The target is the glycine cleavage system H protein of Ruthia magnifica subsp. Calyptogena magnifica: MSEIRDDRQYTQTHEWILDHGDGTYTMGITDHAQALLGDMVFVELPNIDDEVSIEDEFCVVESVKAASGVYAPADLQIIKVNKALDDEPELINYSCYDDGWLVKFKSHSVDDLMNVAVYAQILD

The starting binder is a nanobody, numbered sequentially along its chain: QLQLVESGGGLVQAGGSLRLSCTASGSTSLMGWFRQGPGKEREFVAVIFWRSGSTYYVDSVKGRFTISRDNAKNTLYLQMNSLKSEDTAVYYCAAQSTADVFPLYWGKGTRVTVSS

Structure prediction before any mutation:
């Protein structure tokens, strides 16, 4: 039912993490998460250069049904934000793995991630 | 490369307890238990994360099963209490390697039979 990509890893709170191999990462929410939340109406993005500690809330996604915090998967520094979401938060619904990314960040490492096989099993 | 060896399966009466073990041959970022009952698809049971020790359980086993890990022995455990006939299955150990995170590695399984 939900789409899951095999080129990235996943958190327990339904975020995807794409490791670029150079200490930088791209992060967004999964197809499962966007489907549960429903139509997006607003995204509160962090600022570039923000330093965020593991488990701190740094981003909020808001749908017609609910608002959900996005929590840092590691100690990280924000290096880019998806400004397209200011005008088109629905990109999260239609393209969560591609155009609907939330932030890019740098970090020493990101732990406690599930691959596609593990994530698929916990959704079932 | 990563090898997982399960043990501890057996025959037990309903209401009883059993403890499964799984030893990994290498470093893991996550380990867990899955099971496949007669005529059913393999289903998730529980997982434990290496760094945080956080755990996650399927609802049907919450409060009855406890997943744990002994880092010194590189061994995963599943303590199963208050066993029910629907817990009858082959239990598989699974893991993500720290060296290669994309494949999920599987053990050969250990059989648990709960008699009513």
């Amino acid at each position: 039912m939900s789409e899951i990509r095999d080129d990235r890893q996943y958190t327990q709170t339904h975020e995807w993490i794409l490791d670029h191999g150079d200490g930088t990462y791209t992060m967004g929410i999964t197809d499962h998460a966007q489907a549960l939340l429903g139509d997006m109406v607003f995204v509160e993005l962090p600022n570039i250069d923000d330093e965020v500690s593991i488990e701190d809330e740094f981003c909020v996604v808001e749908s017609v049904k609910a608002a959900s915090g996005v929590y840092a998967p590691a100690d990280l520094q924000i290096i880019k934000v998806n400004k397209a979401l200011d005008d088109e938060p629905e990109l999260i619904n239609y393209s969560c793995y591609d155009d609907g990314w939330l932030v890019k960040f740098k970090s020493h490492s990101v732990d406690d991630l599930m691959n596609v096989a593990v994530y698929a099993q916990i959704l079932d | 490369q990563l090898q997982l060896v399960e043990s501890g399966g057996g025959l037990v009466q309903a209401g009883g307890s059993l403890r499964l073990s799984c030893t990994a041959s290498g470093s893991t970022s996550l380990m867990g238990w899955f099971r496949q009952g007669p005529g059913k698809e393999r289903e998730f049971v529980a997982v434990i994360f290496w760094r945080s020790g956080s755990t996650y359980y399927v609802d049907s086993v919450k409060g009855r099963f406890t997943i744990s890990r002994d880092n010194a022995k590189n061994t995963l455990y599943l303590q199963m209490n208050s066993l029910k006939s629907e817990d009858t299955a082959v239990y598989y150990c699974a893991a993500q390697s720290t060296a290669d995170v994309f494949p999920l590695y599987w053990g050969k399984g250990t059989r648990v039979t709960v008699s009513s």

All structures, and all verdicts on whether a mutation helps or harms binding, are computed rather than measured.

Q: Is the interaction with the target likely to be reinforced by the binder mutations L30D and S54Q?

A: No, it is predicted to be severely undermined, and the starting design remains the current lead. Binder Leu30 rests against target Val118, while Ser54 only grazes target Gln12. The mutant cannot be placed reliably on the target. A carboxylate beside a nonpolar valine may be costly, though its effect cannot be separated from that of S54Q.

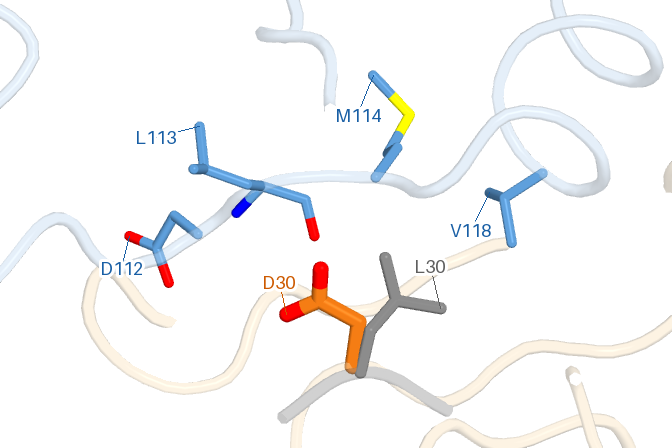
L30D overlaid on the earlier design's pose near target Leu113, Met114 and Val118, with the old side chain gray, the new one orange and target residues blue. Only one of the repeated predictions is pictured each time, with dashes for its possible hydrogen bonds; some don't hold up in repeat predictions, and the text doesn't count them.

Q: How do Y56R and P103A change affinity for the target?

A: They raise predicted affinity, and this mutant becomes the current lead. Binder Arg56 keeps the tyrosine's contact with target Ile122 and adds a hydrogen bond to the backbone of target Gln12. Binder Pro103 hardly reached target Asn115, whereas Ala103 hydrogen-bonds to it through the backbone, plausibly because alanine has the amide hydrogen that proline lacks. Either mutation could account for the gain.

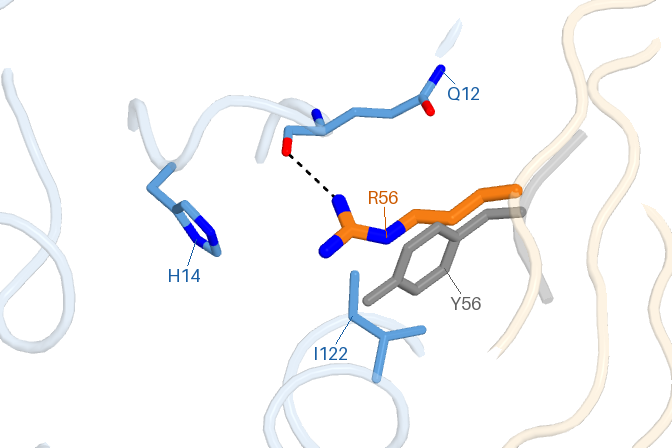
Y56R with target Gln12, His14 and Ile122.

Q: Is the effect of A103V and L104F on interface affinity enhancing, neutral or detrimental?

A: Strongly detrimental in the prediction, so neither is kept. Binder Val103 loses the backbone hydrogen bond to target Asn115, as does its neighbour Phe102. Binder Leu104 lay against target Ala117 and Val118, but Phe104 meets only Val118. The bulkier pair may push this loop out of position.

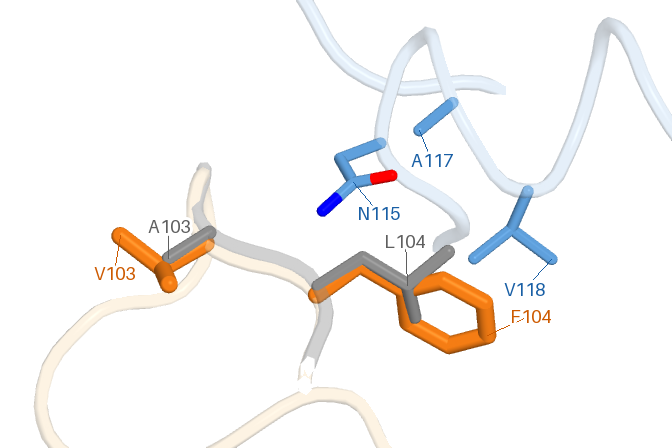
A103V and L104F with target Asn115, Ala117 and Val118.

Q: Do F49I and S52R leave the binder's affinity intact?

A: No, predicted affinity drops sharply, and the current lead stands. Binder Phe49 sits against target Gln12, Asp112 and Met114, and Ser52 hydrogen-bonds to that same aspartate. The mutant has no dependable binding position. Arginine might seem a natural partner for aspartate, but it may be too long here, and isoleucine may cover less surface than the ring.

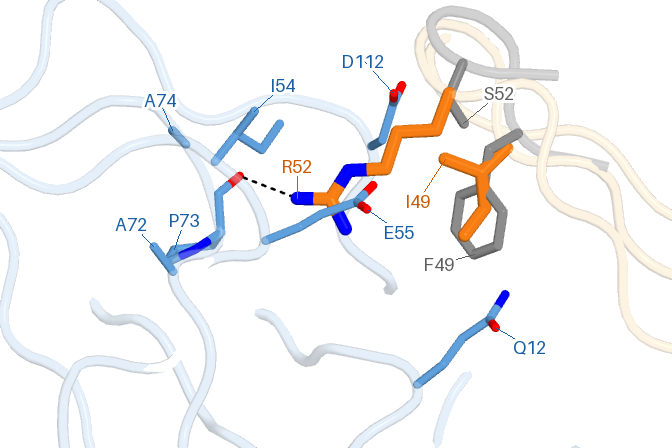
F49I and S52R with target Gln12, Ile54, Glu55, Ala72, Pro73, Ala74 and Asp112.

Q: Are L30G and S54N likely to reinforce the interaction?

A: No, they are predicted to weaken it greatly and are discarded. No convincing complex emerges. Glycine removes the side chain with which binder Leu30 touches target Val118, while Ser54 had little contact to lose. Like the aspartate mutant, this suggests a need for nonpolar bulk at position 30, although both mutants also alter position 54.

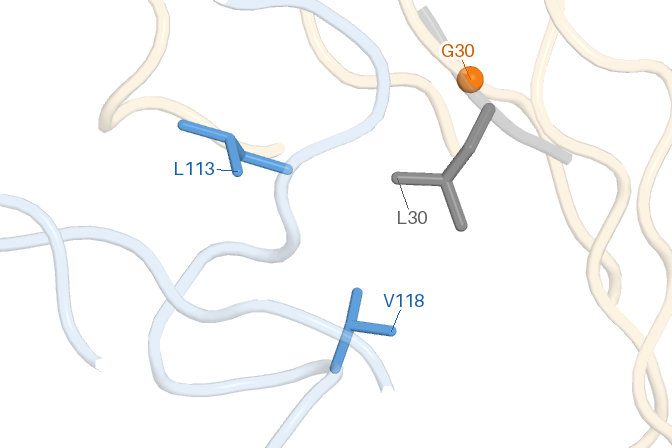
L30G with target Leu113 and Val118.

Q: What do V101P and F102L do to affinity?

A: They are expected to raise it, and both join the current lead. Binder Pro101 preserves the backbone hydrogen bond to target Asn115. Leu102 still lies against target Asp7 and Arg8, but lacks the phenylalanine's backbone bond to Asn115. Elsewhere, binder Ser52 gains a backbone hydrogen bond to target Asp112, and binder Gln96 loses touch with target Val118. These mixed changes do not clearly explain the gain, though proline may stiffen the loop usefully.

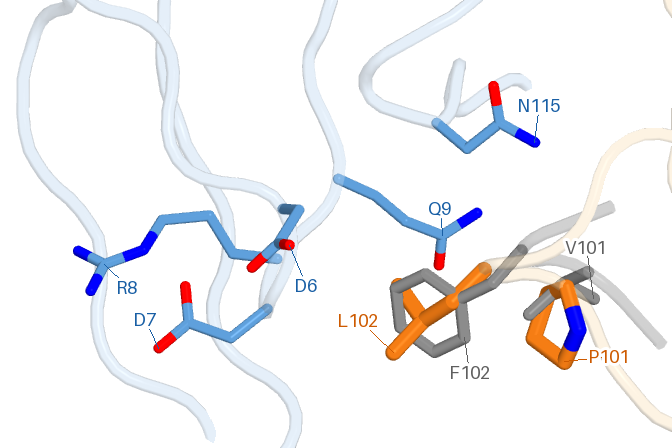
V101P and F102L with target Asp6, Asp7, Arg8, Gln9 and Asn115.

Q: How would you classify R56Y with L102F: enhancing, neutral or detrimental?

A: Detrimental to predicted affinity, so Arg56 and Leu102 stay. Binder Tyr56 leans on target Gln12 instead of Ile122, and Phe102 merely skims target Asp7, Arg8 and nearby residues. Binder Arg51 stops packing against target Asp111, and Ser52 loses its backbone bond to target Asp112. New contacts from binder Phe49 to target Leu113 and from binder Trp106 to target Gln121 apparently do not compensate.

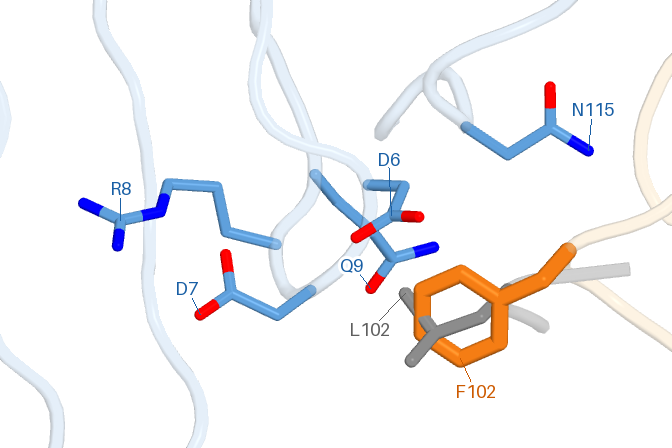
L102F with target Asp6, Asp7, Arg8, Gln9 and Asn115.

Q: Is affinity intact after F49Y, P101V, L102D and L104W?

A: No, computed affinity falls steeply, and the current lead is unchanged. With no trustworthy placement for the mutant, only the old contacts offer clues. Binder Asp102 would put a negative charge where leucine meets target Asp7 and Arg8. Tyr49 adds a hydroxyl to a ring near target Asp112, and Trp104 may crowd target Ala117 and Val118. Binder Val101 was tolerated earlier, but no single cause can be identified.

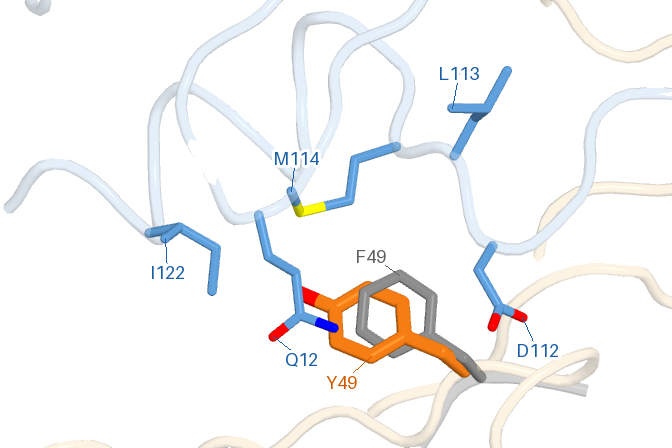
F49Y overlaid on the earlier design's pose, with target Gln12, Asp112, Leu113, Met114 and Ile122.

Q: Is the interaction likely to be strengthened by Q96Y and P101S?

A: No, the modelled interaction is much weaker, and neither is carried forward. Binder Gln96 hydrogen-bonds to the backbone of target Leu113 and Asn115 and rests against Met114, while binder Pro101 bonds to Asn115 through its own backbone. The mutant finds no clear position. Tyrosine probably cannot reproduce the bonding of glutamine's amide, and serine may loosen the loop.

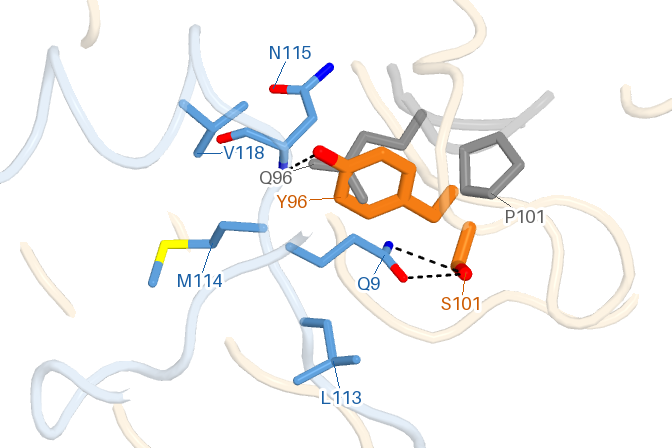
Q96Y and P101S with target Gln9, Leu113, Met114, Asn115 and Val118.

Q: How does affinity respond to T28I, S29Q, S52T and A99E?

A: It is predicted to rise, making this mutant the current lead. Binder Ser29 had no lasting contact, but the longer Gln29 hydrogen-bonds to target Gln9 and the backbone of Leu113. Binder Thr52 keeps a hydrogen bond to target Asp112, gives up the backbone one, and packs against Asp111 and Asp112. Binder positions 28 and 99 make no steady contact before or after.

Binder Ser54, Arg56 and Gln96 also gain hydrogen bonds to target Asp112, Gln12 and Gln9, respectively, although Gln96 releases the backbone of target Leu113. This wider polar network may explain the improvement, but no mutation can be credited alone.

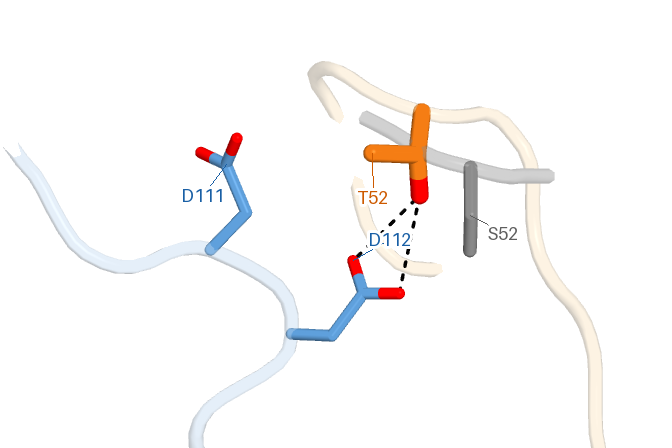
S52T with target Asp111 and Asp112.

Q: Are R56Y and L102H together enhancing, neutral or detrimental?

A: Detrimental, by prediction, and the current lead holds. Binder Tyr56 touches target Gln12 but loses arginine's hydrogen bond to it and the contact with Ile122. Binder His102 engages target Asp6, bonding to its backbone, in place of leucine's contacts with Asp7, Arg8 and Asn115. Among other shifts, binder Gln29 loses its bond to target Gln9. A new hydrogen bond, it seems, need not repay what it displaces.

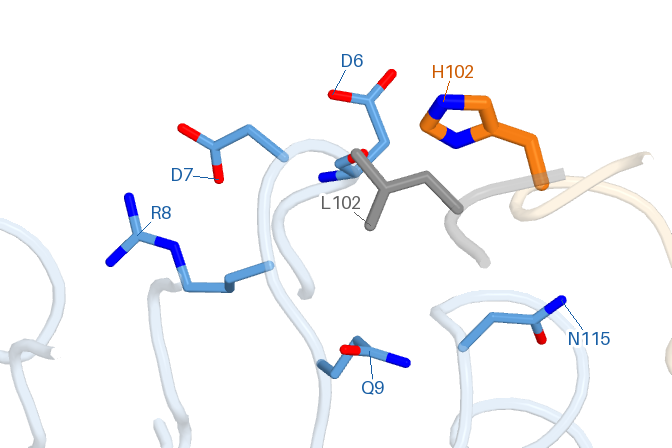
L102H with target Asp6, Asp7, Arg8, Gln9 and Asn115.

Q: Do Q29T, R56Y, Q96R and L102F preserve affinity?

A: No, predicted affinity drops a long way, and the mutant is set aside. Its position on the target is unresolved. In the current lead, binder Gln29 and Gln96 hydrogen-bond to target Gln9 and to the target's backbone, Arg56 bonds to target Gln12, and Leu102 fits against target Asp7 and Arg8. Threonine may be too short and arginine too long to replace the glutamines, and R56Y with L102F has already fared poorly.

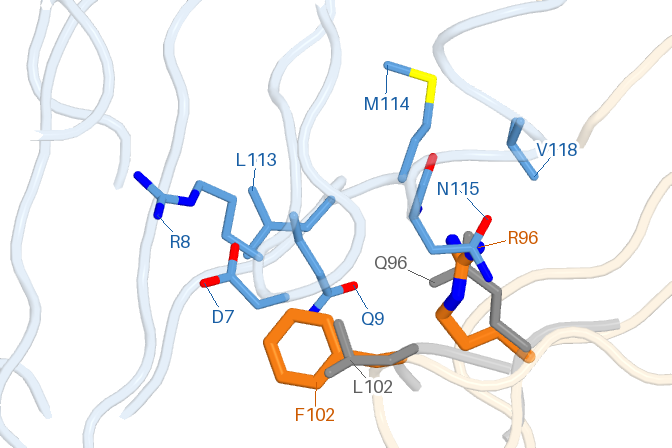
Q96R and L102F overlaid on the earlier design's pose, with target residues including Asp7, Arg8, Gln9 and Asn115.

Q: Are F49H, P101N, L102G and L104F likely to reinforce binding?

A: No, binding is expected to be badly undermined, so none is adopted. The mutant yields no credible bound arrangement. Binder His49 offers a smaller, more polar ring where phenylalanine spans target Gln12 and Asp112 through Met114, and Gly102 has no side chain for target Asp7 and Arg8. Binder Asn101 may add flexibility, while Phe104 previously missed target Ala117. Any of these could contribute.

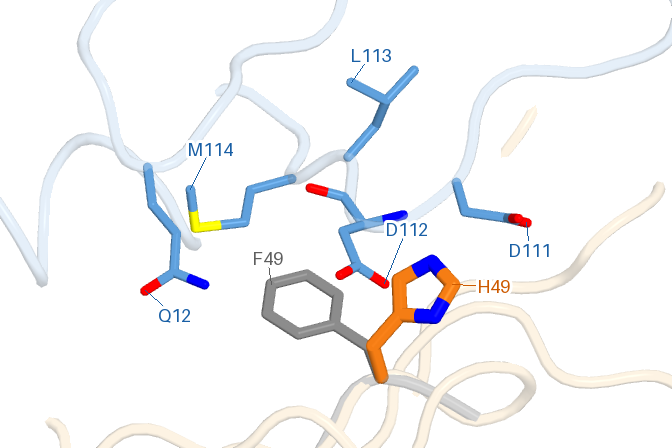
F49H overlaid on the earlier design's pose, with target Gln12 and Asp111 through Met114.

Q: How do I28T, Q29N, R56Y and L102F change affinity?

A: They lower modelled affinity greatly, leaving the current lead in place. Binder Asn29, one methylene shorter than glutamine, no longer reaches target Gln9 or Leu113. Tyr56 retains target Ile122 but not the bond to Gln12, and Phe102 only brushes the target. Binder position 28 still has no steady contact. The disturbance spreads, as binder Phe44 and Phe49 lose packing against target Gln121 and Gln12, respectively, and binder Gln96 loses its bond to target Gln9.

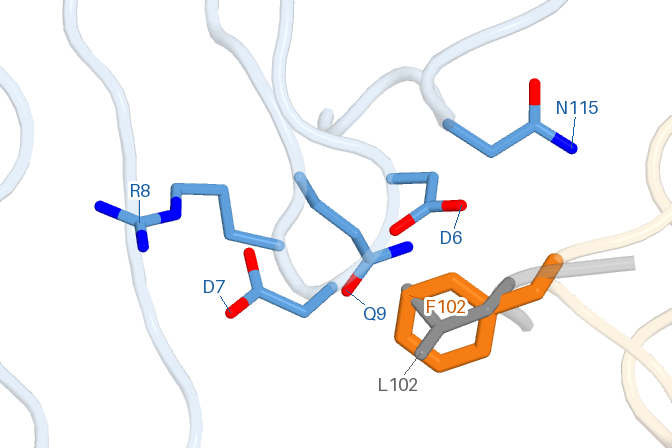
L102F beside target Asp6 through Gln9 and Asn115.

Q: Which describes the effect of L102N and L104V: enhancing, neutral or detrimental?

A: Highly detrimental to computed affinity, so both leucines stay. Binder Val104 maintains contact with target Ala117 and Val118, but Asn102 leaves target Asp7 and Arg8 and loses the backbone bond to Asn115. Binder Gln29 also lets go of target Gln9 as other contacts rearrange. Position 102 looks the likelier cause, though it is not tested alone.

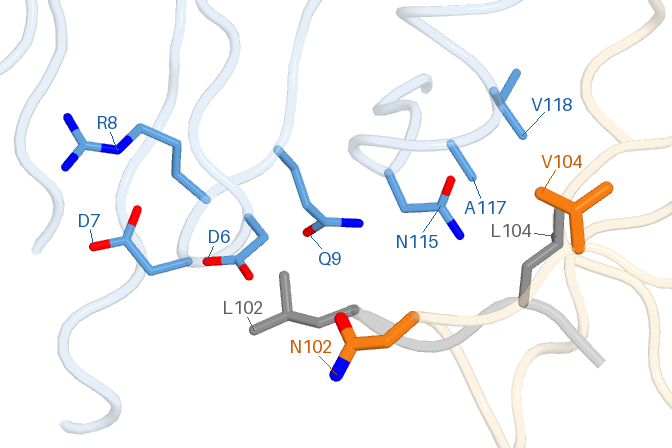
L102N and L104V with target Asp6 through Gln9, Asn115, Ala117 and Val118.

Q: Does the binder keep its affinity with T52D, S54H, R56A and A103F?

A: No, a large drop is predicted, and the mutations are not retained. Binder Asp52 replaces a hydrogen bond to target Asp112 with a nearby like charge, which probably repels it. His54 bonds to target Gln12 instead of Asp112, Ala56 makes no lasting contact, and Phe103 loses the backbone bond to target Asn115. The blame cannot be divided among these losses.

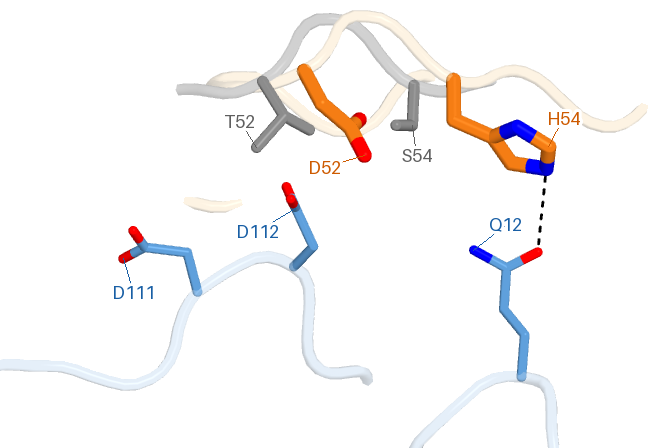
T52D and S54H with target Gln12, Asp111 and Asp112.

The best design overall carries T28I, S29Q, S52T, Y56R, A99E, V101P, F102L and P103A. It is predicted to bind far better than the starting nanobody, with a confidently modelled interface.

Its sequence is: QLQLVESGGGLVQAGGSLRLSCTASGSIQLMGWFRQGPGKEREFVAVIFWRTGSTRYVDSVKGRFTISRDNAKNTLYLQMNSLKSEDTAVYYCAAQSTEDPLALYWGKGTRVTVSS

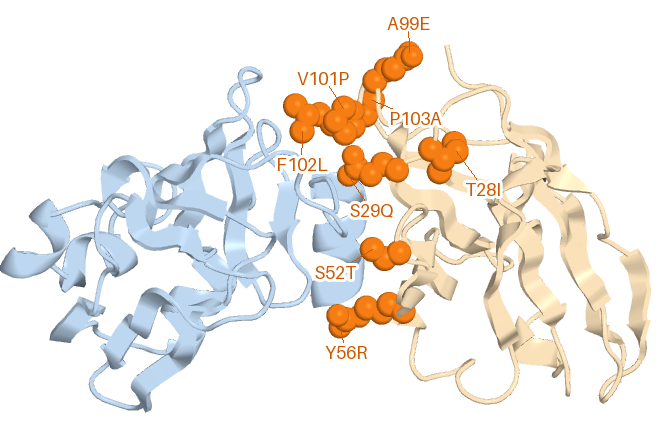
The whole final complex, with the target pale blue, the binder pale orange and side chains that differ from the start as orange spheres.

Against this target, the predictions favor a hydrogen-bond network flanked by well-fitted nonpolar side chains. On the binder, that means glutamines at 29 and 96 to reach target Gln9 and the backbone of Leu113 and Asn115. Small hydroxyl side chains at binder positions 52 and 54 suit target Asp112. Binder Arg51 forms a salt bridge with target Asp111, and Arg56 spans target Gln12 and Ile122. The binder's Pro101, Leu102 and Ala103 present their backbone to target Asn115, with the leucine against target Asp7 and Arg8.

The favored packing places binder Phe49 over target Gln12 and Asp112 through Met114, binder Leu30 and Leu104 around target Val118, and binder Phe34 and Phe44 against target Gln121.

The predictions disfavor acidic residues at binder positions 30, 52 and 102, shorter side chains at 29, added bulk at 103 and 104, and replacement of Phe49, Arg56, Gln96 or Leu102. Because every mutant combines several mutations, each of these preferences remains an inference.